Mutating a minibinder against a bacterial nucleotidyltransferase family protein

The target, a bacterial nucleotidyltransferase family protein or one domain of it: MDLNLDPNFKDFIRLLNSAGVRYLLVGGYAVGHYGYERYTADIDFWIGMDRASAEGVSKTLIEFGFDPDEVRPEQFMAPGSLHMFGRAPIRIDLLTSPSGVDFEECYARRVMTLFEDVLVPVISLADLRVNKSHSGRDKDLIDLKHLPDA

The starting design, a minibinder of 65 residues: HLNLSEKLYKLYIGFKRELAKKGLTMDDLDFYMLYLREDSDIAYAYYAYDGKWFRYETNLNDVHV

The predicted pose of the binder on its target:
């Protein structure tokens, strides 16, 4: 996992952690964590839809500079939602319903990874493989072929 | 029925076109946030420029790529 290339990702992770948000690192950075490094333009976080996490996400985004009226907690409690935000060149994705996986089950199996001075909960390899297999996009199938066996 | 990835691409294109009408690009913005849901064809871009927040709302079926 190469979170050192962009200090702003590290700062965002610190804010999520301090706000008590339950989340999982997924997507390209998780694939990189398990040994298949490829370039990815954004960092993907799977956010818990519980009220406390939604409130923590809202607080984090307000501290990032978003208008409170535009980042209300209820927006982060809706299934199948995607918020992609940025301040060039930074792009962060927050999602609630990746394919084929359940948040509470995957969160219970989370892999706590210390990257420099921040702890990052990463989706387990087994759950990442399930997610990629249900997604079915060409890039996801390529990722699946390169990931080690769980 | 479009998946989230297809919806995001259409929203991104629609948003870039909206900015271009104002003489702006994504690099001119202080912040932006794209918001969409799997169960809706209505999607949003919120953006900050020159100290003000703006809202772009679109039906993704009206965005031709």
């Amino acid at each position: 996992m190469d979170l050192n290339l962009d200090p702003n990702f590290k700062d965002f992770i610190r804010l999520l952690n301090s706000a008590g948000v339950r989340y999982l690192l997924v997507g390209g950075y998780a694939v990189g964590h398990y040994g298949y490094e490829r370039y990815t333009a954004d960092i993907d976080f799977w956010i818990g839809m519980d009220r406390a996490s939604a409130e923590g996400v809202s607080k984090t985004l307000i501290e990032f500079g978003f208008d409170p009226d535009e980042v209300r907690p209820e927006q982060f409690m809706a299934p199948g939602s995607l918020h992609m935000f940025g301040r060039a060149p930074i792009r962060i994705d927050l999602l609630t319903s990746p394919s084929g996986v359940d948040f509470e089950e995957c969160y219970a199996r989370r892999v706590m990874t210390l990257f420099e001075d921040v702890l990052v909960p990463v989706i387990s390899l087994a759950d990442l493989r399930v997610n990629k297999s249900h997604s079915g996009r060409d890039k996801d199938l390529i990722d699946l072929k390169h990931l080690p066996d769980a | 029925h479009l998946n989230l990835s297809e919806k995001l691409y259409k929203l991104y294109i629609g948003f870039k076109r909206e900015l271009a009408k104002k003489g702006l690009t994504m690099d001119d913005l202080d912040f932006y946030m794209l918001y969409l849901r799997e169960d809706s064809d209505i999607a949003y871009a919120y953006y900050a420029y020159d100290g003000k927040w703006f809202r772009y709302e679109t039906n993704l079926n009206d965005v031709h790529v």

The site centred on a target strand running from S81 to R87. The binder's first strand and the following loop lay alongside it, with binder Y32, L34, L36 and E38 making backbone hydrogen bonds to target G86, M84, L82 and G80, respectively. On one side of this pairing, L8 from the binder's first helix rested on target L82 and M84. On the other, binder F31, M33 and W53 gathered around target F66, while binder Y35 met target H83. All structures and binding effects described here were computed, and only experiments could confirm them.

The first variant carried L4H and L8F in the binder's first helix, and it was a poorer predicted binder than the start. L4 had only brushed target G80, but L8 had covered the nonpolar side chains of target L82 and M84. The mutated binder could not be placed reliably. A rigid phenyl ring may fit that patch less well than leucine, although the histidine could also have been responsible.

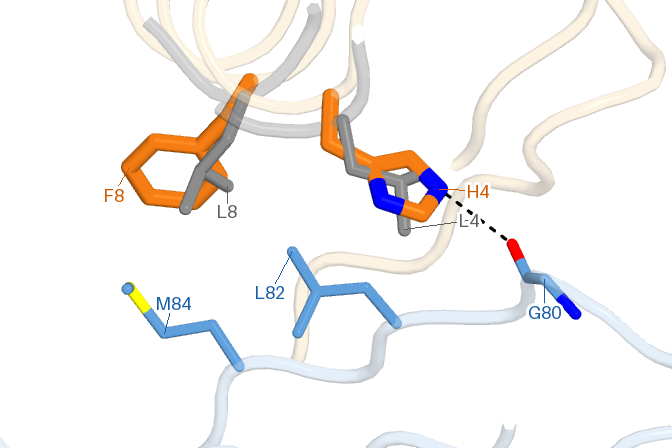
L8F and L4H beside target G80, L82 and M84, with old side chains in gray, new ones in orange and target residues in blue. Each close-up shows one of several predicted models, with close polar atoms joined by dashes; some don't hold up in repeat predictions, and the text doesn't count them.

R37N, in the binder's first strand, was predicted to be harmless but brought no gain. Arginine had leaned on target S81, whereas asparagine lay against target G80 and hydrogen bonded to the backbone of P79. One modest interaction seems to have replaced another, and the starting design was retained.

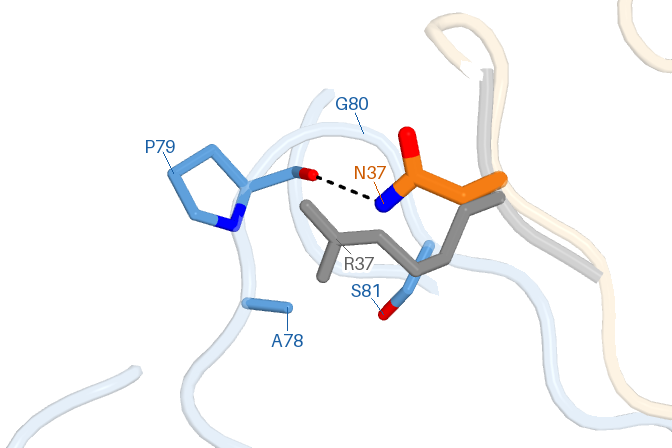
R37N with target A78, P79, G80 and S81.

With S5T in the helix and R37M in the strand, the modelled interaction got weaker. Threonine, like serine, hardly reached target R137, while methionine kept the contact with target S81 and added A78. Farther away, binder Y32 gained target R87, but binder L8 lost target L82 and binder F31 lost target F66 and R87. Those losses may have outweighed the gains, which is a reason to inspect the whole interface after any mutation.

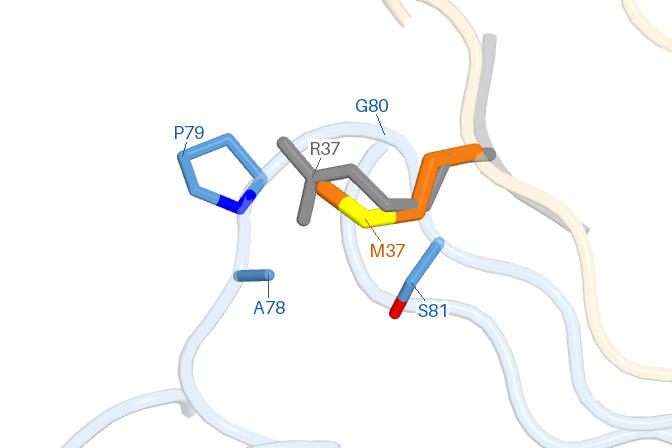
R37M next to the target stretch from A78 to S81.

The combination of L4K, L36A, R37L and E38Q was expected to reduce affinity. Binder residues 36 to 38 had held the end of the strand against target L82, S81 and G80, and the variant had no dependable binding arrangement. Trimming the leucine that covered target L82 is a plausible cause, but the four mutations could not be separated.

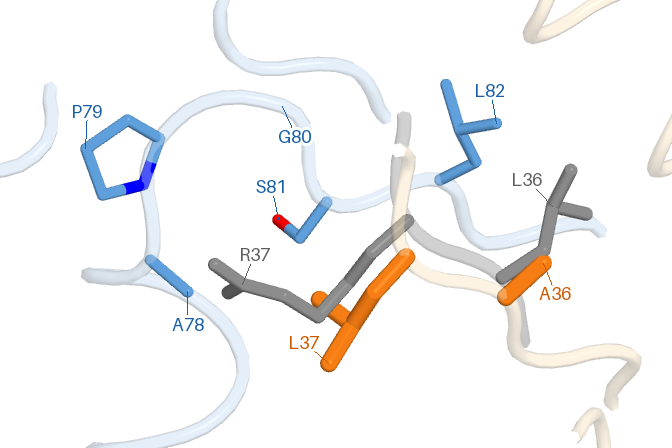
R37L and L36A with target G80, S81 and L82.

Next came D30N, L34Y, Y35Q and E38Y, along the first strand and its loop, and the predicted effect was negative. Binder D30 had been marginal, but L34, Y35 and E38 had sat against target M84, H83 and G80. The new complex was too uncertain to show which replacement mattered.

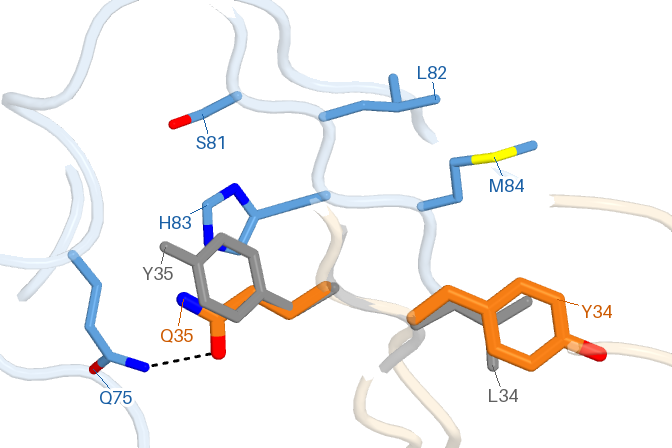
Y35Q and L34Y near target L82, H83 and M84.

L36R alone was predicted to be harmful. The leucine had paired with the backbone of target L82 and nestled against that residue, whereas the arginine variant found no convincing placement. A long, charged side chain is costly to shield from water, so it probably suited this nonpolar spot badly.

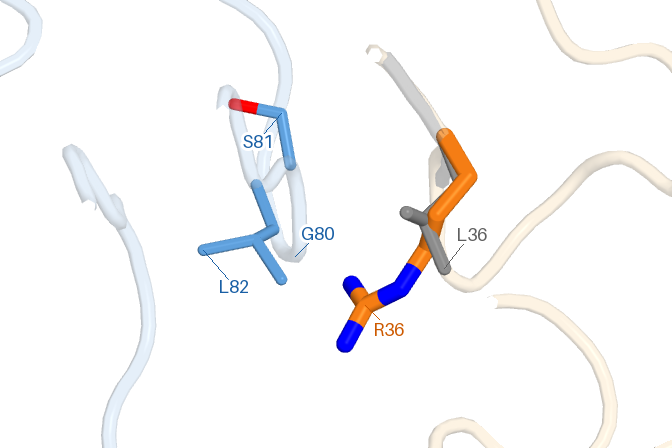
L36R opposite target G80, S81 and L82.

E38P, in the loop after the strand, also gave a poorer predicted binder. Glutamate had touched target G80 and shared a backbone hydrogen bond with it. No trustworthy arrangement emerged with proline, which lacks an amide hydrogen and restricts the backbone. Either property could have disturbed the end of the pairing.

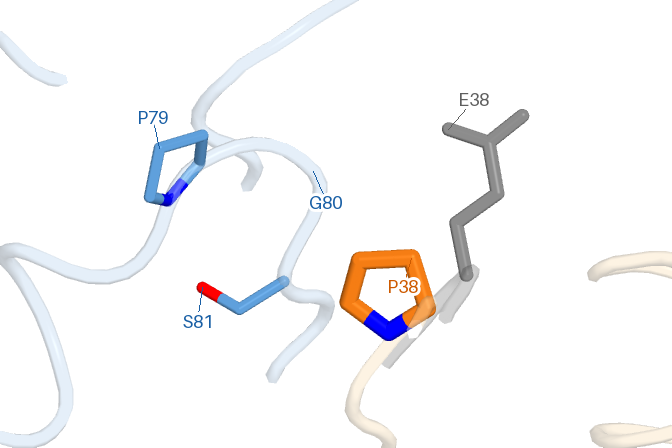
E38P beside target P79, G80 and S81.

F31G, near the beginning of the strand, left predicted binding about the same, and the start remained the best design so far. The ring had rested on target F66 and R87, while glycine only grazed G86. Since removing the entire side chain cost so little, phenylalanine was probably contributing less than its contacts suggested.

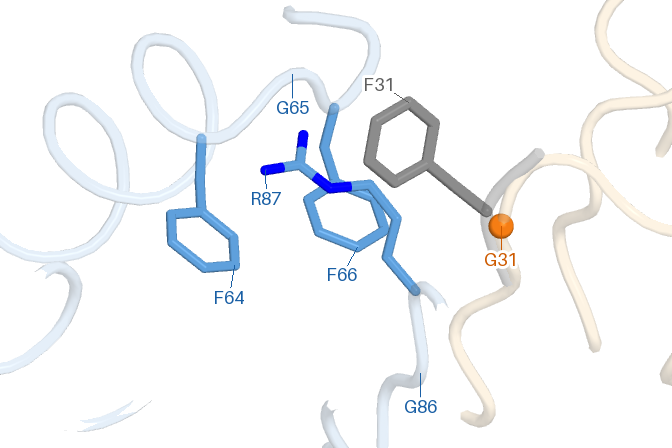
F31G with target F66, G86 and R87.

When Y32W and L36V were made together in the strand, the modelled interaction got stronger. Tryptophan kept tyrosine's backbone pairing and its contacts with target F85 and G86, extended to M84 and R91, and made a further hydrogen bond to the G86 backbone. Valine preserved leucine's interactions with target L82, which binder L4 now also reached. The broader ring is an attractive explanation, though valine's preference for strands may have contributed. Both mutations were carried forward.

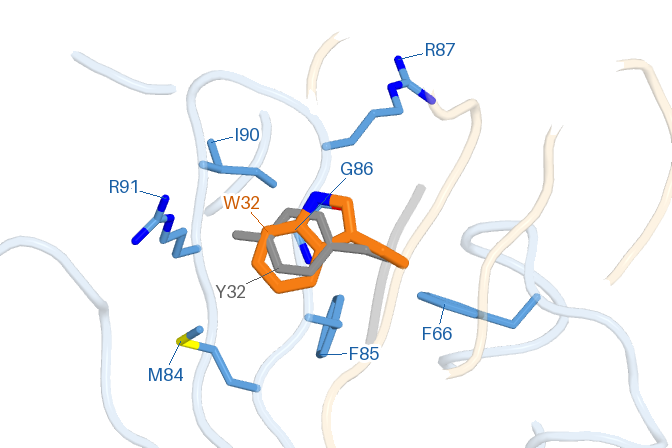
Y32W among target M84, F85, G86 and R91.

On that background, F31I was expected to enhance affinity greatly. Phenylalanine had been contacting target G65, F66 and R87, and isoleucine kept these while adding F64. Its side chain branches close to the backbone, a shape that favors strands and may have fitted this nonpolar corner better than a flat ring. A position that had tolerated glycine thus still had much to offer, and this variant became the best design so far.

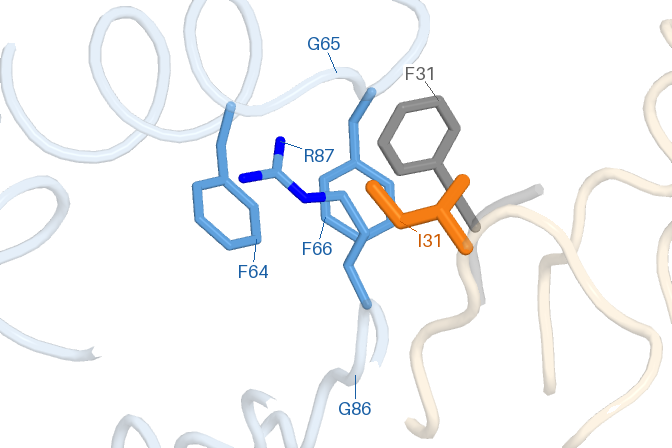
F31I against target F64, G65, F66 and R87.

Y12E, in the helix, was predicted to be neutral. Tyrosine had made only glancing contact with target M84 and R91, whereas glutamate formed a salt bridge with R91. Meanwhile, a hydrogen bond that binder S5 made to target R137 in the best design so far disappeared. The gain and loss may have cancelled, and the mutation was not kept.

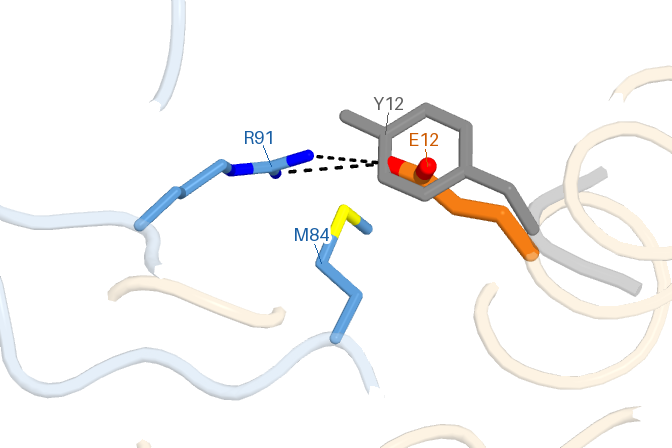
Y12E near target M84 and R91.

V36W made the modelled interaction much weaker. Tryptophan still paired with and touched target L82, as valine had, but binder L4 lost target G80 and L82, and binder S5 lost its bond to target R137. The bulky ring probably crowded the start of the binder's helix away from the target.

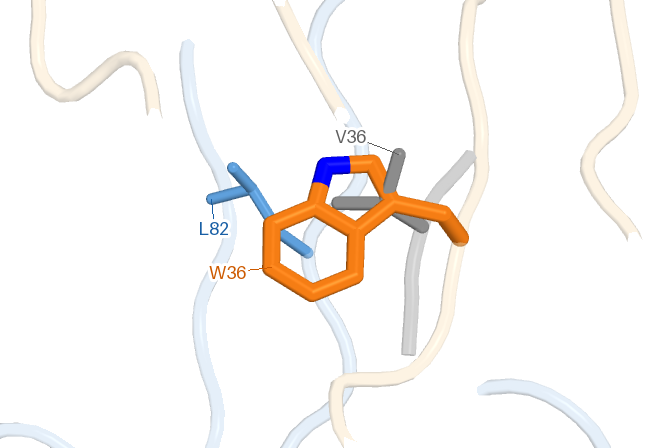
V36W alongside target L82.

The predicted effect of R37P with E38D was strongly negative. Proline gave up arginine's contact with target S81 and found no stable substitute. Aspartate touched target P79 and G80 but lacked glutamate's backbone hydrogen bond to G80. Binder V36 also lost its packing against target L82, and binder S5 its bond to target R137. Proline may have distorted the end of the strand, although its effect was not isolated.

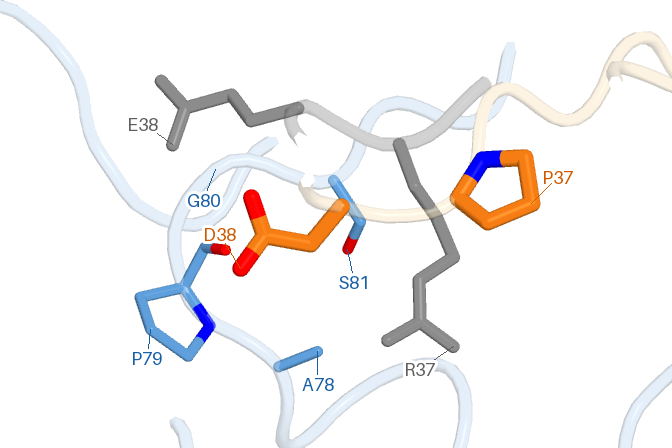
E38D and R37P with target P79, G80 and S81, the earlier binder overlaid on the variant's pose.

Y35N, in the middle of the strand, made little difference to predicted affinity and was set aside. Tyrosine's packing against target H83 gave way to a hydrogen bond, and binder M33 lost touch with the same histidine. Histidine is both aromatic and polar, which may explain why either partner served.

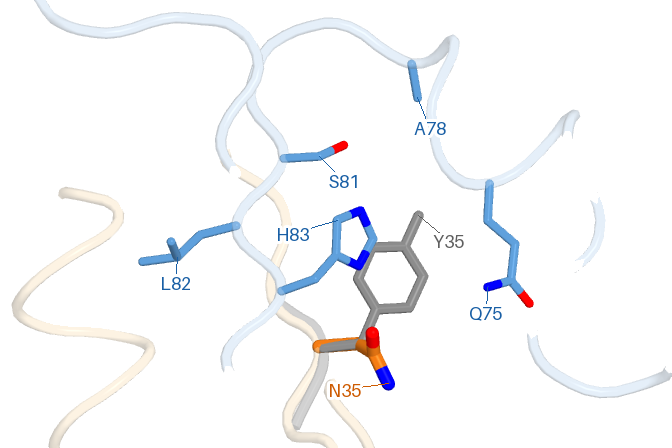
Y35N with target Q75, S81 and H83.

Combining the reversion W32Y with Y46H, in the binder's second strand, produced a poorer predicted binder. Tyrosine at 32 held on to target G86 but lost M84, F85 and R91. Histidine at 46 stayed against target D67 and E70, with the hydrogen bond moving from D67 to E70. Binder M33 lost target V71, while binder L4 and S5 gained packing on target S81 and R137. The result was consistent with a benefit from tryptophan's wide coverage, without proving it.

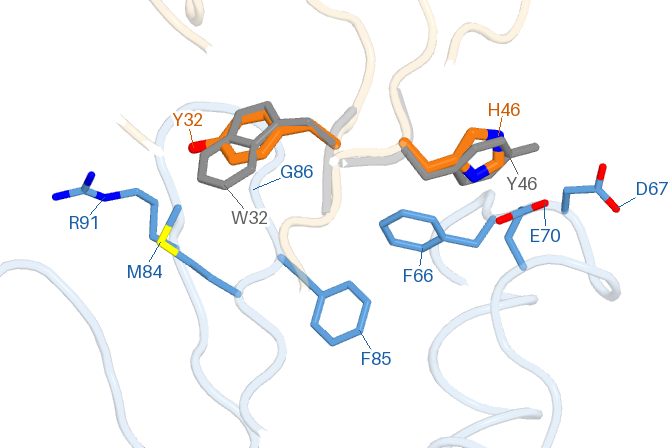
W32Y and Y46H with target D67, E70, M84, F85, G86 and R91.

A variant bearing L4G, S5R, L34F and Y46Q was predicted to bind about as well as the best design so far, and it was not adopted. Arginine formed salt bridges with target D44 and D93 but came close to the positive R137, formerly serine's partner. Glutamine traded tyrosine's hold on target D67 for a hydrogen bond to the backbone of E70, a residue that binder R55 now touched too. However, binder positions 4 and 36 lost their packing on target L82, and position 34 kept only its backbone bond to target M84. New polar interactions apparently just offset the repulsion and lost packing.

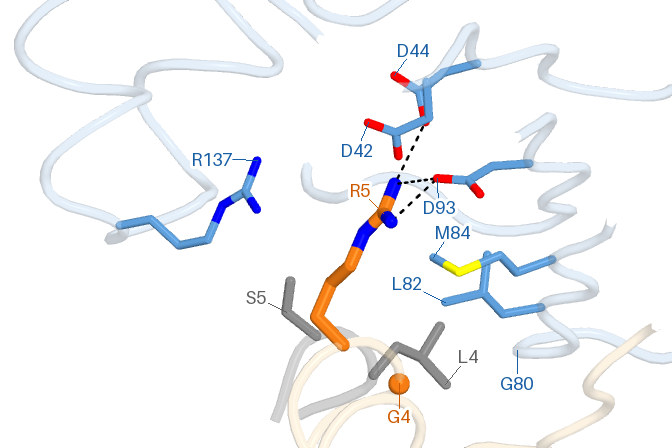
S5R and L4G among target D44, G80, L82, D93 and R137.

Together, S5E, Y12E, Y35T and Y46I were predicted to be helpful. In the helix, E5 replaced serine's hydrogen bond with salt bridges to target R137 and K139, and E12 paired with target R91. Threonine at 35 kept tyrosine's packing on target H83 and added a hydrogen bond. Isoleucine at 46 gave up target D67, kept E70 and reached the nonpolar F66, while binder M33 lost target V71. Y12E had been neutral alone, so the gain probably depended on one or more of its companions. All four were kept.

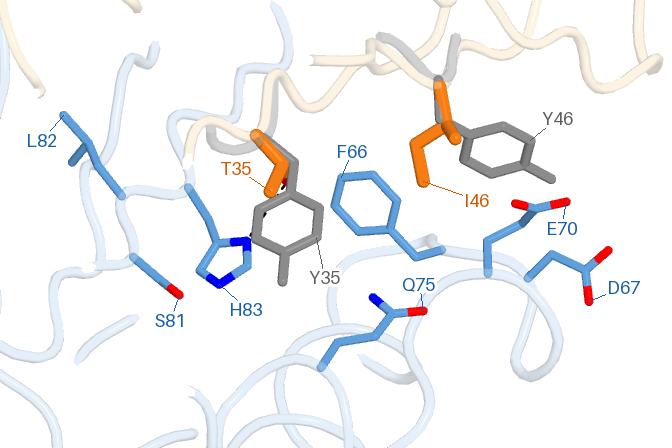
Y35T and Y46I with target F66, D67, E70 and H83.

That variant was the best overall and a far better predicted binder than the start, with a confidently modelled interface. It carried S5E, Y12E, F31I, Y32W, Y35T, L36V and Y46I.

The final sequence: HLNLEEKLYKLEIGFKRELAKKGLTMDDLDIWMLTVREDSDIAYAIYAYDGKWFRYETNLNDVHV

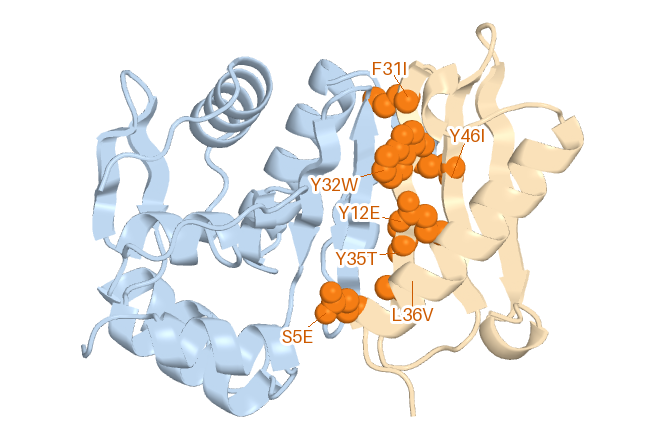
The whole final complex, with the target in pale blue, the binder in pale orange and side chains that differ from the start as orange spheres.

For this target, the predictions favored a binder whose backbone at positions 32, 34, 36 and 38 paired with target G86, M84, L82 and G80. The clearest side chain preference was for isoleucine at binder position 31, against target F64 to F66, with binder M33, I46 and W53 also surrounding F66. The favored design used a broad aromatic ring at 32 and compact nonpolar residues at 4, 8 and 36 to cover the target's L82 and M84 patch. It also placed a small hydrogen bonding residue at 35 beside target H83, and acidic residues at 5 and 12 facing target R137, K139 and R91. Apart from F31I, these gains appeared only in combinations. The predictions argued against arginine or tryptophan at binder position 36, against proline at 38 and probably 37, and against mutations that loosened the strand pairing or pulled the helix off the target without compensation.